Student: The target is a DUF2493 domain-containing protein from Pseudomonadota, with this sequence: MKIIVCGSRDYAQQGYLESWLDRFHSVTPVSLLIYGGATGADRLAATWATKNDIPTALYPAQWKSYGLAAGPIRNAQMLLERPDRVIAFPGGKGTANMIKQAKRAGFQVIKV

The starting design is an 88-residue minibinder: MKLTKKEIIKRKAEIAKKMLKEGKIPKDNEFLNKIAEESPEIFVGLMDVLKPSKYSKEEKKFLKENNPEMYELYKLFEEIEKEEKKNQ

A model of the two together, with the target as the first chain:
């Protein structure tokens, strides 16, 4: 399955994040991690994917090009990969936008 | 007239498809054409968090000068926002 991982830029609970992702991976193998390249949850998920030899697709927000729209546009680019699940770790406004965009588009969101 | 959340989503997707048929989507904007053709539901989600009417003239000018392709997408969202208000 393809997954998006999101969460706060300050998310630091590596063991908790890895245990959740290991559980999802064991039930339905992850074939692609789609992520935004931020610190925190994004970075920890990318480290997990590397440890498990899972391909990644990086979609950084382009703040200089898009200003206020950069985050929402990056989220739409990520959803164009058509993830099977969006896995949301605790986060702030950017995570809330990702969840709202995913739910409105009909993607499954799992809040952990 | 009040629409359910499901009906609003469907209506926004229909507007995006109509604009594609009418040639209102710039053909050289790969991202916009991909959303409108393949994923109108993602287009709806993006519309729900992007509010073009809230951006200042200065912010719009910045976008036009620094990212003309994105400026054309922004203009499309303004047209959709206007049509949405007319039908509320």
């Amino acid at each position: 399955m393809k997954i998006i991982v999101c969460g706060s830029r300050d998310y630091a609970q590596q063991g908790y994040l890895e245990s959740w992702l290991d559980r999802f991976h064991s039930v339905t193998p992850v074939s692609l991690l789609i992520y935004g390249g931020a610190t925190g949850a994004d970075r920890l998920a990318a480290t997990w994917a590397t440890k498990n030899d899972i391909p990644t697709a990086l979609y950084p927000a382009q703040w200089k090009s898009y200003g206020l729209a950069a985050g929402p546009i990056r989220n739409a680019q990520m959803l164009l990969e058509r993830p099977d699940r969006v896995i949301a770790f605790p986060g702030g406004k950017g995570t809330a936008n990702m969840i709202k965009q995913a739910k409105r588009a009909g993607f499954q969101v799992i809040k952990v | 007239m009040k629409l359910t959340k499901k009906e609003i989503i469907k209506r926004k997707a229909e507007i995006a498809k109509k604009m594609l048929k009418e040639g209102k989507i710039p053909k050289d904007n790969e991202f916009l054409n991909k959303i409108a053709e393949e994923s109108p539901e993602i287009f709806v989600g993006l519309m729900d968090v992007l509010k073009p009417s809230k951006y200042s003239k200065e912010e719009k000018k910045f976008l036009k000068e620094n990212n003309p392709e994105m400026y054309e997408l922004y203009k499309l969202f303004e047209e959709i926002e206007k049509e949405e208000k007319k039908n509320q």

Where do they meet?

Tutor: On a mostly helical face of the target. Binder helix 3 lays Ile42, Leu46, Val49 and Leu50 across a largely nonpolar strip that includes target Ala69, Pro72, Ile73, Ala76 and Leu80, while helices 2 and 5 flank it. At the edge, binder Glu41 and Asp48 form salt bridges with target Arg82 and Arg104, respectively. All structures and outcomes here are computed by a predictive model, and none is measured in an assay.

Student: What happens with E37K, E41K and G45A together?

Tutor: The variant scores above the starting design and becomes the template, the design that further mutations build on. In helix 3, Ala45 rests against target Gln101 and Arg104, which glycine only grazed. Lys41 gives up the salt bridge to target Arg82 but stays against Ala105, binder Phe31 loses target Leu80, and position 37 remains off the interface. Alanine may fill a small gap and steady the helix, though its share cannot be separated from the others.

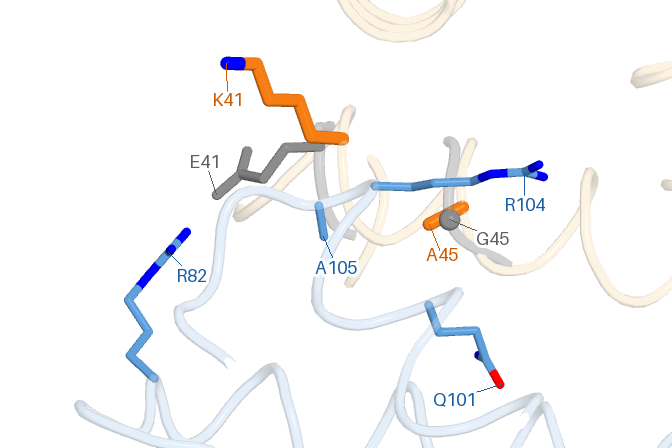
E41K and G45A beside target Arg82, Gln101, Arg104 and Ala105, with old side chains gray, new ones orange and target residues blue. Throughout, dashed lines are the polar contacts of just the one model drawn; the text follows the consensus of the predictions, so the two can differ.

Student: And A36V, in helix 2?

Tutor: Predicted affinity rises sharply, and Val36 joins the template. Neither alanine nor valine has a lasting contact with the target, so contacts do not explain the gain. The larger side chain might improve packing within the binder.

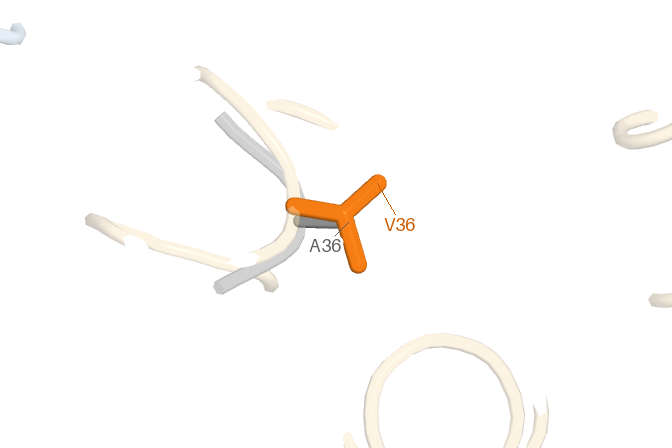
A36V, with no target residue near enough to be drawn.

Student: How about I42F with N67L?

Tutor: That ranks far lower, and the template stands. In the template, Ile42 nestles among target Ala76, Leu79, Leu80 and Phe107, and the binder's loop residue Asn67 hydrogen-bonds to the backbone of target Ser65. The variant cannot be placed reliably on the target. A ring may be too bulky at 42, and leucine cannot make that side-chain hydrogen bond, but either mutation could be responsible.

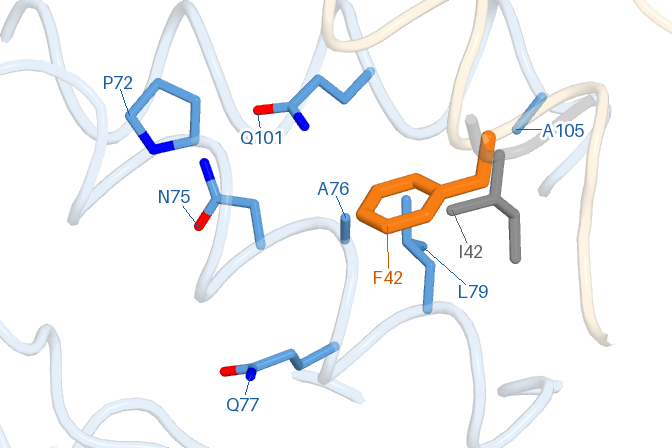
I42F overlaid on the template's pose, near target Pro72, Ala76, Leu79 and Gln101.

Student: What do F31V and A45Y do?

Tutor: They are predicted to diminish binding, so neither is kept. In helix 2, Phe31 lay against target Ile73, whereas valine touches Gln77. Tyr45 trades target Gln101 for Ala105 and hydrogen-bonds to the backbone of Arg104. Other contacts shift too: binder Asn29 gains a hydrogen bond to target Tyr66, while binder Ile42 and Val49 lose target Phe107 and Asn97, respectively. The new bonds apparently fail to repay the disturbed packing.

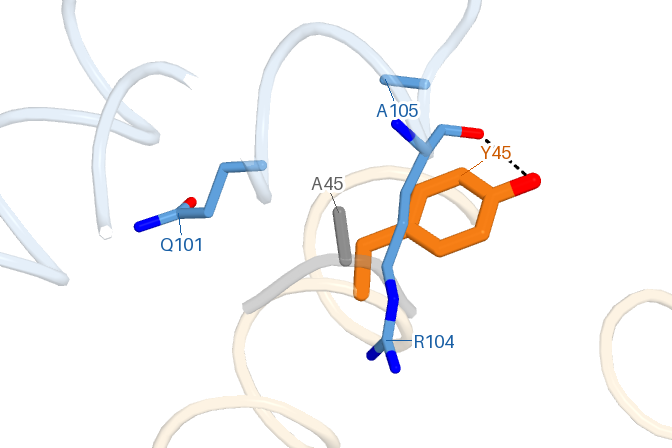
A45Y beside target Gln101, Arg104 and Ala105.

Student: What about E38D and D48E?

Tutor: The variant ranks about level with the template, which stays. Either acid at 38 only brushes target Leu80, and Glu48 preserves the salt bridge to target Arg104, though without the packing aspartate adds. Keeping the charge may matter more here than exact length.

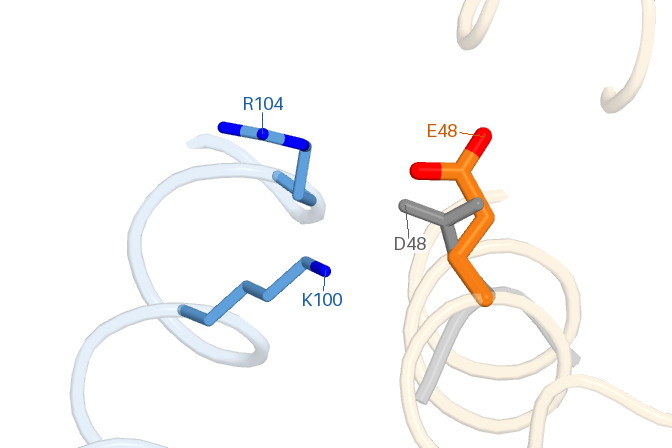
D48E near target Lys100 and Arg104.

Student: And L46Q, in the middle of helix 3?

Tutor: It is expected to be a weaker binder and is set aside. Leucine covers target Pro72, Ile73 and Ala76. Glutamine loses Pro72, although binder Phe62 picks up target Tyr66 and Gly67. A polar amide is probably a poor match for this greasy surface, where it sheds water without gaining good hydrogen-bond partners.

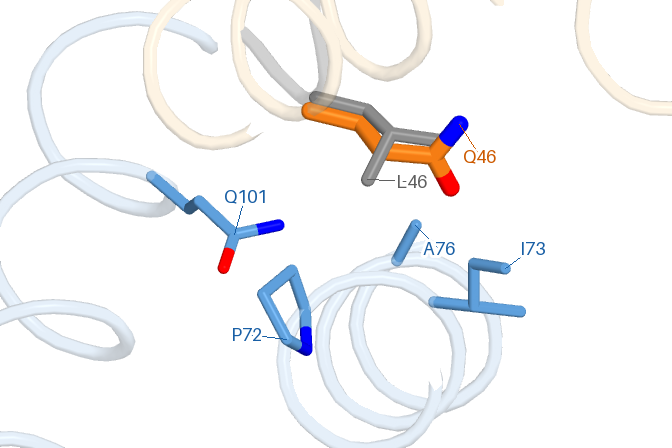
L46Q among target Pro72, Ile73, Ala76 and Gln101.

Student: How do M70L and F77M fare, both in helix 5?

Tutor: This pair is predicted to boost binding, and both enter the template. Met70 touched target Tyr66 and Ile73. Leu70 keeps Tyr66, and the binder's Leu73 now meets the target's Ile73. Position 77 has no persistent target contact before or after. Helix 5 may settle more comfortably, but neither mutation can be credited alone.

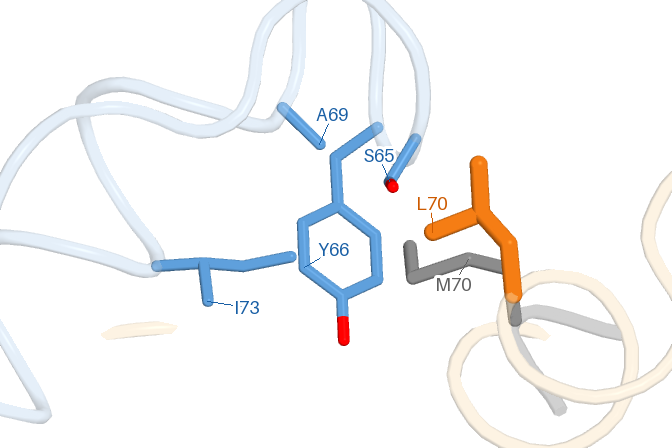
M70L near target Ser65, Tyr66, Ala69 and Ile73.

Student: What comes of L46Y with D48W?

Tutor: It scores far below the template and is dropped. No dependable bound arrangement emerges. Tyrosine may crowd the space where Leu46 meets target Pro72, Ile73 and Ala76, and tryptophan removes the charge that pairs with target Arg104. Either could be costly.

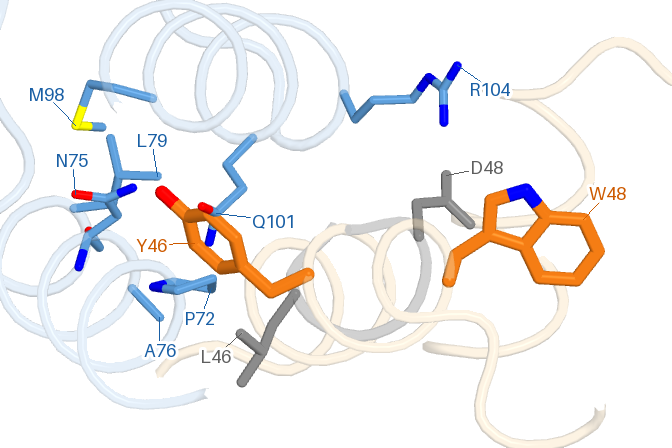
L46Y and D48W superimposed on the template's pose, near target Pro72, Ala76, Gln101 and Arg104.

Student: And F31R with A45Y?

Tutor: Predicted affinity falls steeply, so the template is unchanged. The binding position becomes too uncertain to read contacts from. Arginine puts a charge where Phe31 lay on target Ile73 and Gln77, and tyrosine adds bulk where Ala45 fitted against target Gln101 and Arg104. Both variants with Tyr45 rank lower, but both also replace Phe31, so the cause is unresolved.

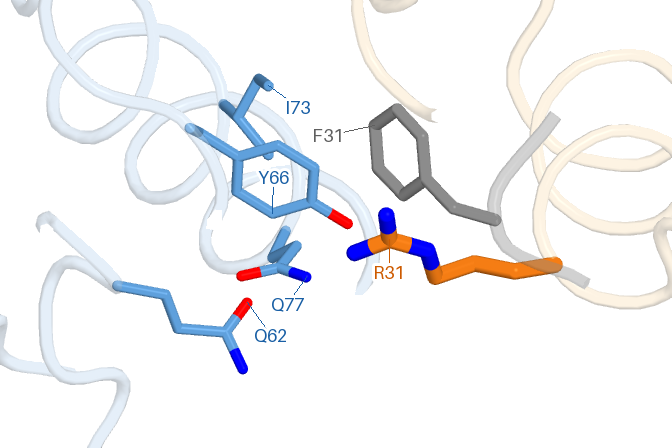
F31R placed on the template's pose, near target Gln62, Tyr66, Ile73 and Gln77.

Student: What about N67M and L73I?

Tutor: The variant ranks higher and becomes the template. Met67 gives up the hydrogen bond to target Ser65 and only skims the stretch from Trp63 to Gly67. Binder residue 73 moves from target Ile73 to Tyr66, while binder Leu70 gains target Ala69 and binder Ala45 gains target Ala105. Better nonpolar packing may explain the pair's result, and the Asn67 hydrogen bond appears dispensable.

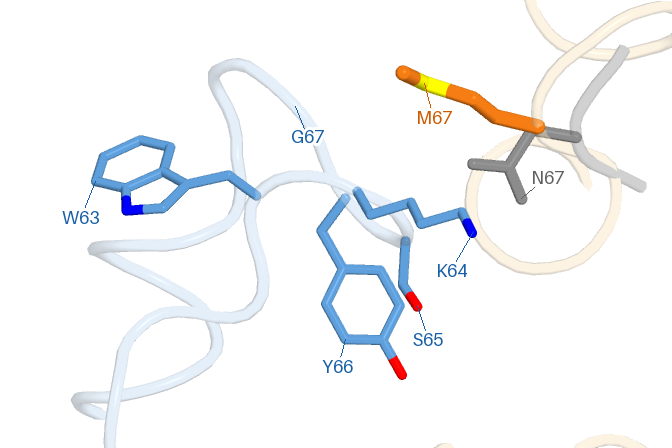
N67M alongside target Trp63, Lys64, Ser65, Tyr66 and Gly67.

Student: How does K41W with L46W compare?

Tutor: It is expected to be a much weaker binder and is not retained. The prediction finds no trustworthy placement. Lys41 only grazed target Ala105, whereas Leu46 sat centrally on Pro72, Ile73 and Ala76, so crowding at 46 is the likelier cause. That fits the variant with Tyr46, though neither ring is tested alone.

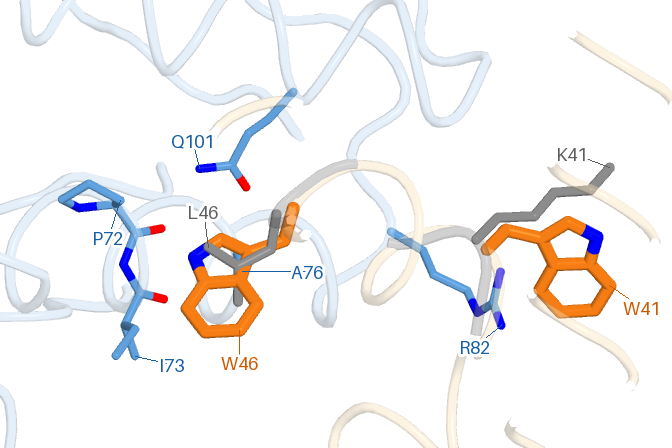
L46W and K41W near target Pro72, Ile73, Ala76, Arg82 and Gln101.

Student: And E69Q, in helix 5?

Tutor: Predicted affinity is essentially unchanged, and the template keeps Glu69. Both side chains make only glancing contact with target Tyr66, so the charge seems to matter little at this edge.

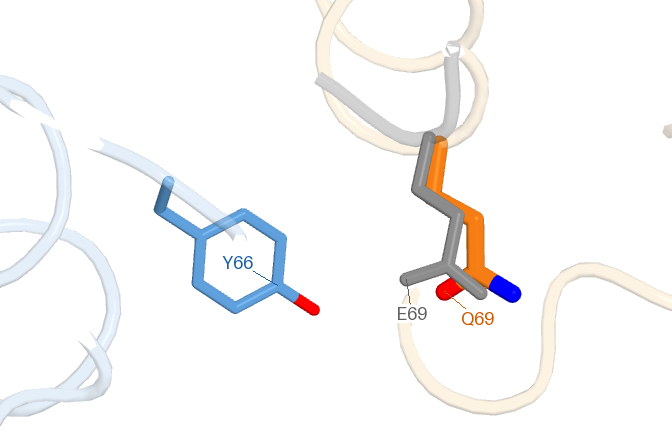
E69Q beside target Tyr66.

Student: What does I35F do, in helix 2?

Tutor: It ranks far lower, so Ile35 stays. Isoleucine rests on target Leu80, and phenylalanine reaches Ala76 and Gln77 as well. Touching more of the target need not mean fitting better, and the contacts alone do not explain the drop. The ring may wedge against the target and disturb neighboring side chains.

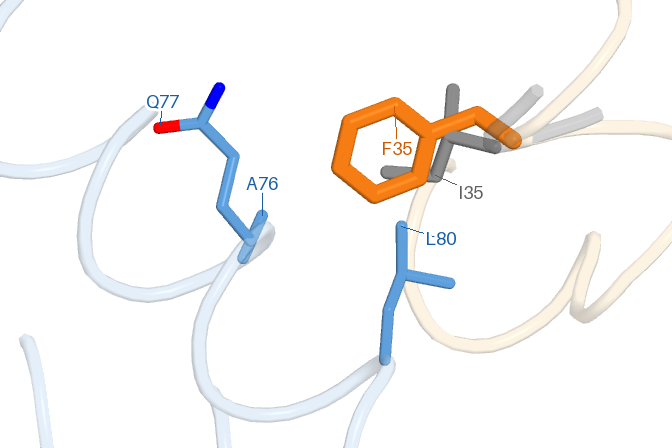
I35F beside target Ala76, Gln77 and Leu80.

Student: What about K34W with M67N?

Tutor: That scores below the template and is left behind. Lys34 lies against target Leu80, and tryptophan extends to Gln77 too. Asn67 recovers its hydrogen bond to the backbone of target Ser65, yet this does not carry the variant. The cost could come from added bulk in helix 2, from losing methionine, or from both.

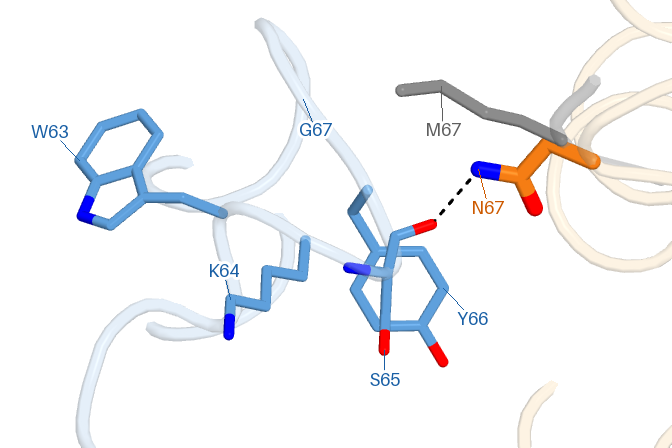
M67N along the target stretch from Trp63 to Gly67.

Student: And E38D by itself?

Tutor: It scores about the same, and the template holds. Either acid hardly reaches target Leu80. Binder Ser39 gains a hydrogen bond to target Arg82 without a clear predicted benefit, perhaps because water competes for polar groups at the rim.

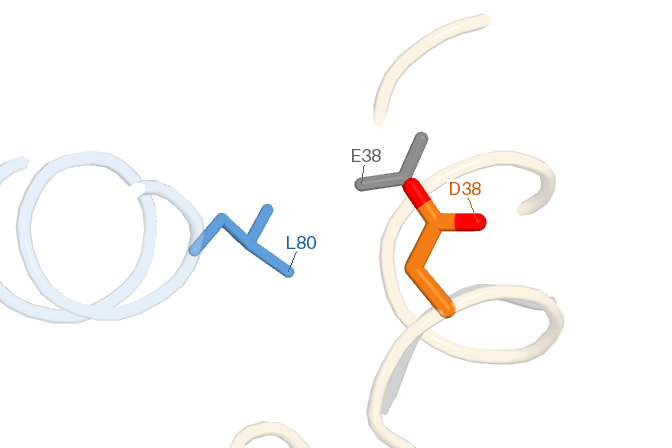
E38D near target Leu80.

Student: How about K18E and L70Y?

Tutor: They are predicted to diminish binding greatly, and neither is adopted. Leu70 sat against target Tyr66 and Ala69, whereas tyrosine loses both and merely brushes target Ile73. Binder Ala45 also loses target Ala105. The ring probably fits poorly, although the charge reversal at 18, off the interface in helix 1, could contribute.

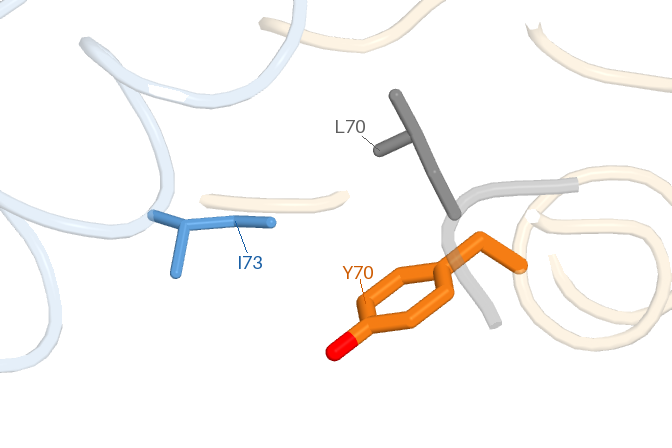
L70Y near target Ile73, with the template binder overlaid on the variant's pose.

Student: And F31R with Y74W?

Tutor: The variant scores well below the template, a large drop, and is discarded. Arg31 leaves target Ile73 and Gln77 for Tyr66 and a hydrogen bond with Gln62. Binder Lys34 and Ile35 both lose target Leu80, and binder Leu70 loses target Tyr66. Trp74 lacks even tyrosine's faint contact with target Ala69. Arginine may pull helix 2 out of place, which fits both Arg31 variants, though each has another mutation.

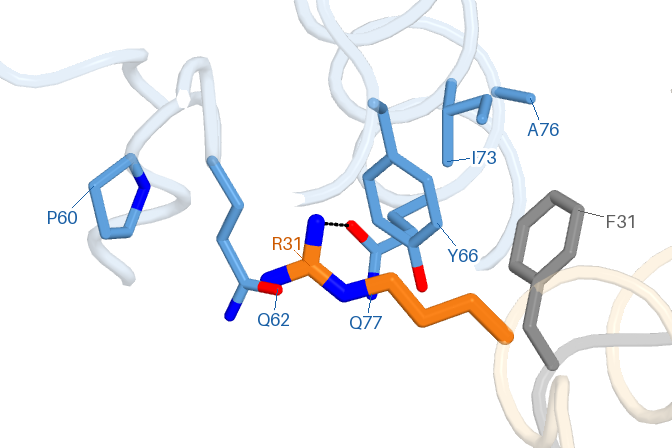
F31R near target Gln62, Tyr66, Ile73 and Gln77.

Student: Which design comes out best?

Tutor: The template carrying A36V, E37K, E41K, G45A, N67M, M70L, L73I and F77M. It ranks far higher than the start, and its interface is predicted with confidence. Its sequence is: MKLTKKEIIKRKAEIAKKMLKEGKIPKDNEFLNKIVKESPKIFVALMDVLKPSKYSKEEKKFLKENMPELYEIYKLMEEIEKEEKKNQ

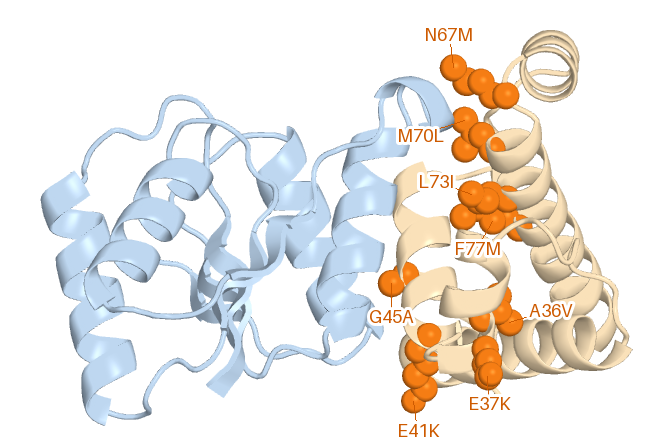
The whole final complex, with the target pale blue, the binder pale orange and side chains that differ from the start as orange spheres.

Student: So what does this target want from a binder?

Tutor: The predictions favor medium-sized aliphatic side chains along helix 3: Ile42 against target Ala76, Leu79, Leu80 and Phe107, Leu46 on Pro72, Ile73 and Ala76, and the unvaried Val49 and Leu50 around Pro72. Beside them, the best design has a small Ala45 against target Gln101, Arg104 and Ala105, and an acid at 48 pairing with Arg104.

On the flanks, they favor Phe31 over target Ile73 and Gln77, Ile35 on target Leu80, and the binder's Leu70 and Ile73 against target Tyr66, with Met67 nearby. Val36 gives a large predicted gain without steady target contact, while binder positions 38 and 69 tolerate conservative swaps.

The clearest things to avoid are glutamine at 46 and phenylalanine at 35. New aromatic rings at 42, 45, 46, 48 or 70 and arginine at 31 also look unfavorable, though that evidence comes from paired mutations. Overall, the predictions favor a close nonpolar fit over extra bulk or extra hydrogen bonds at the rim.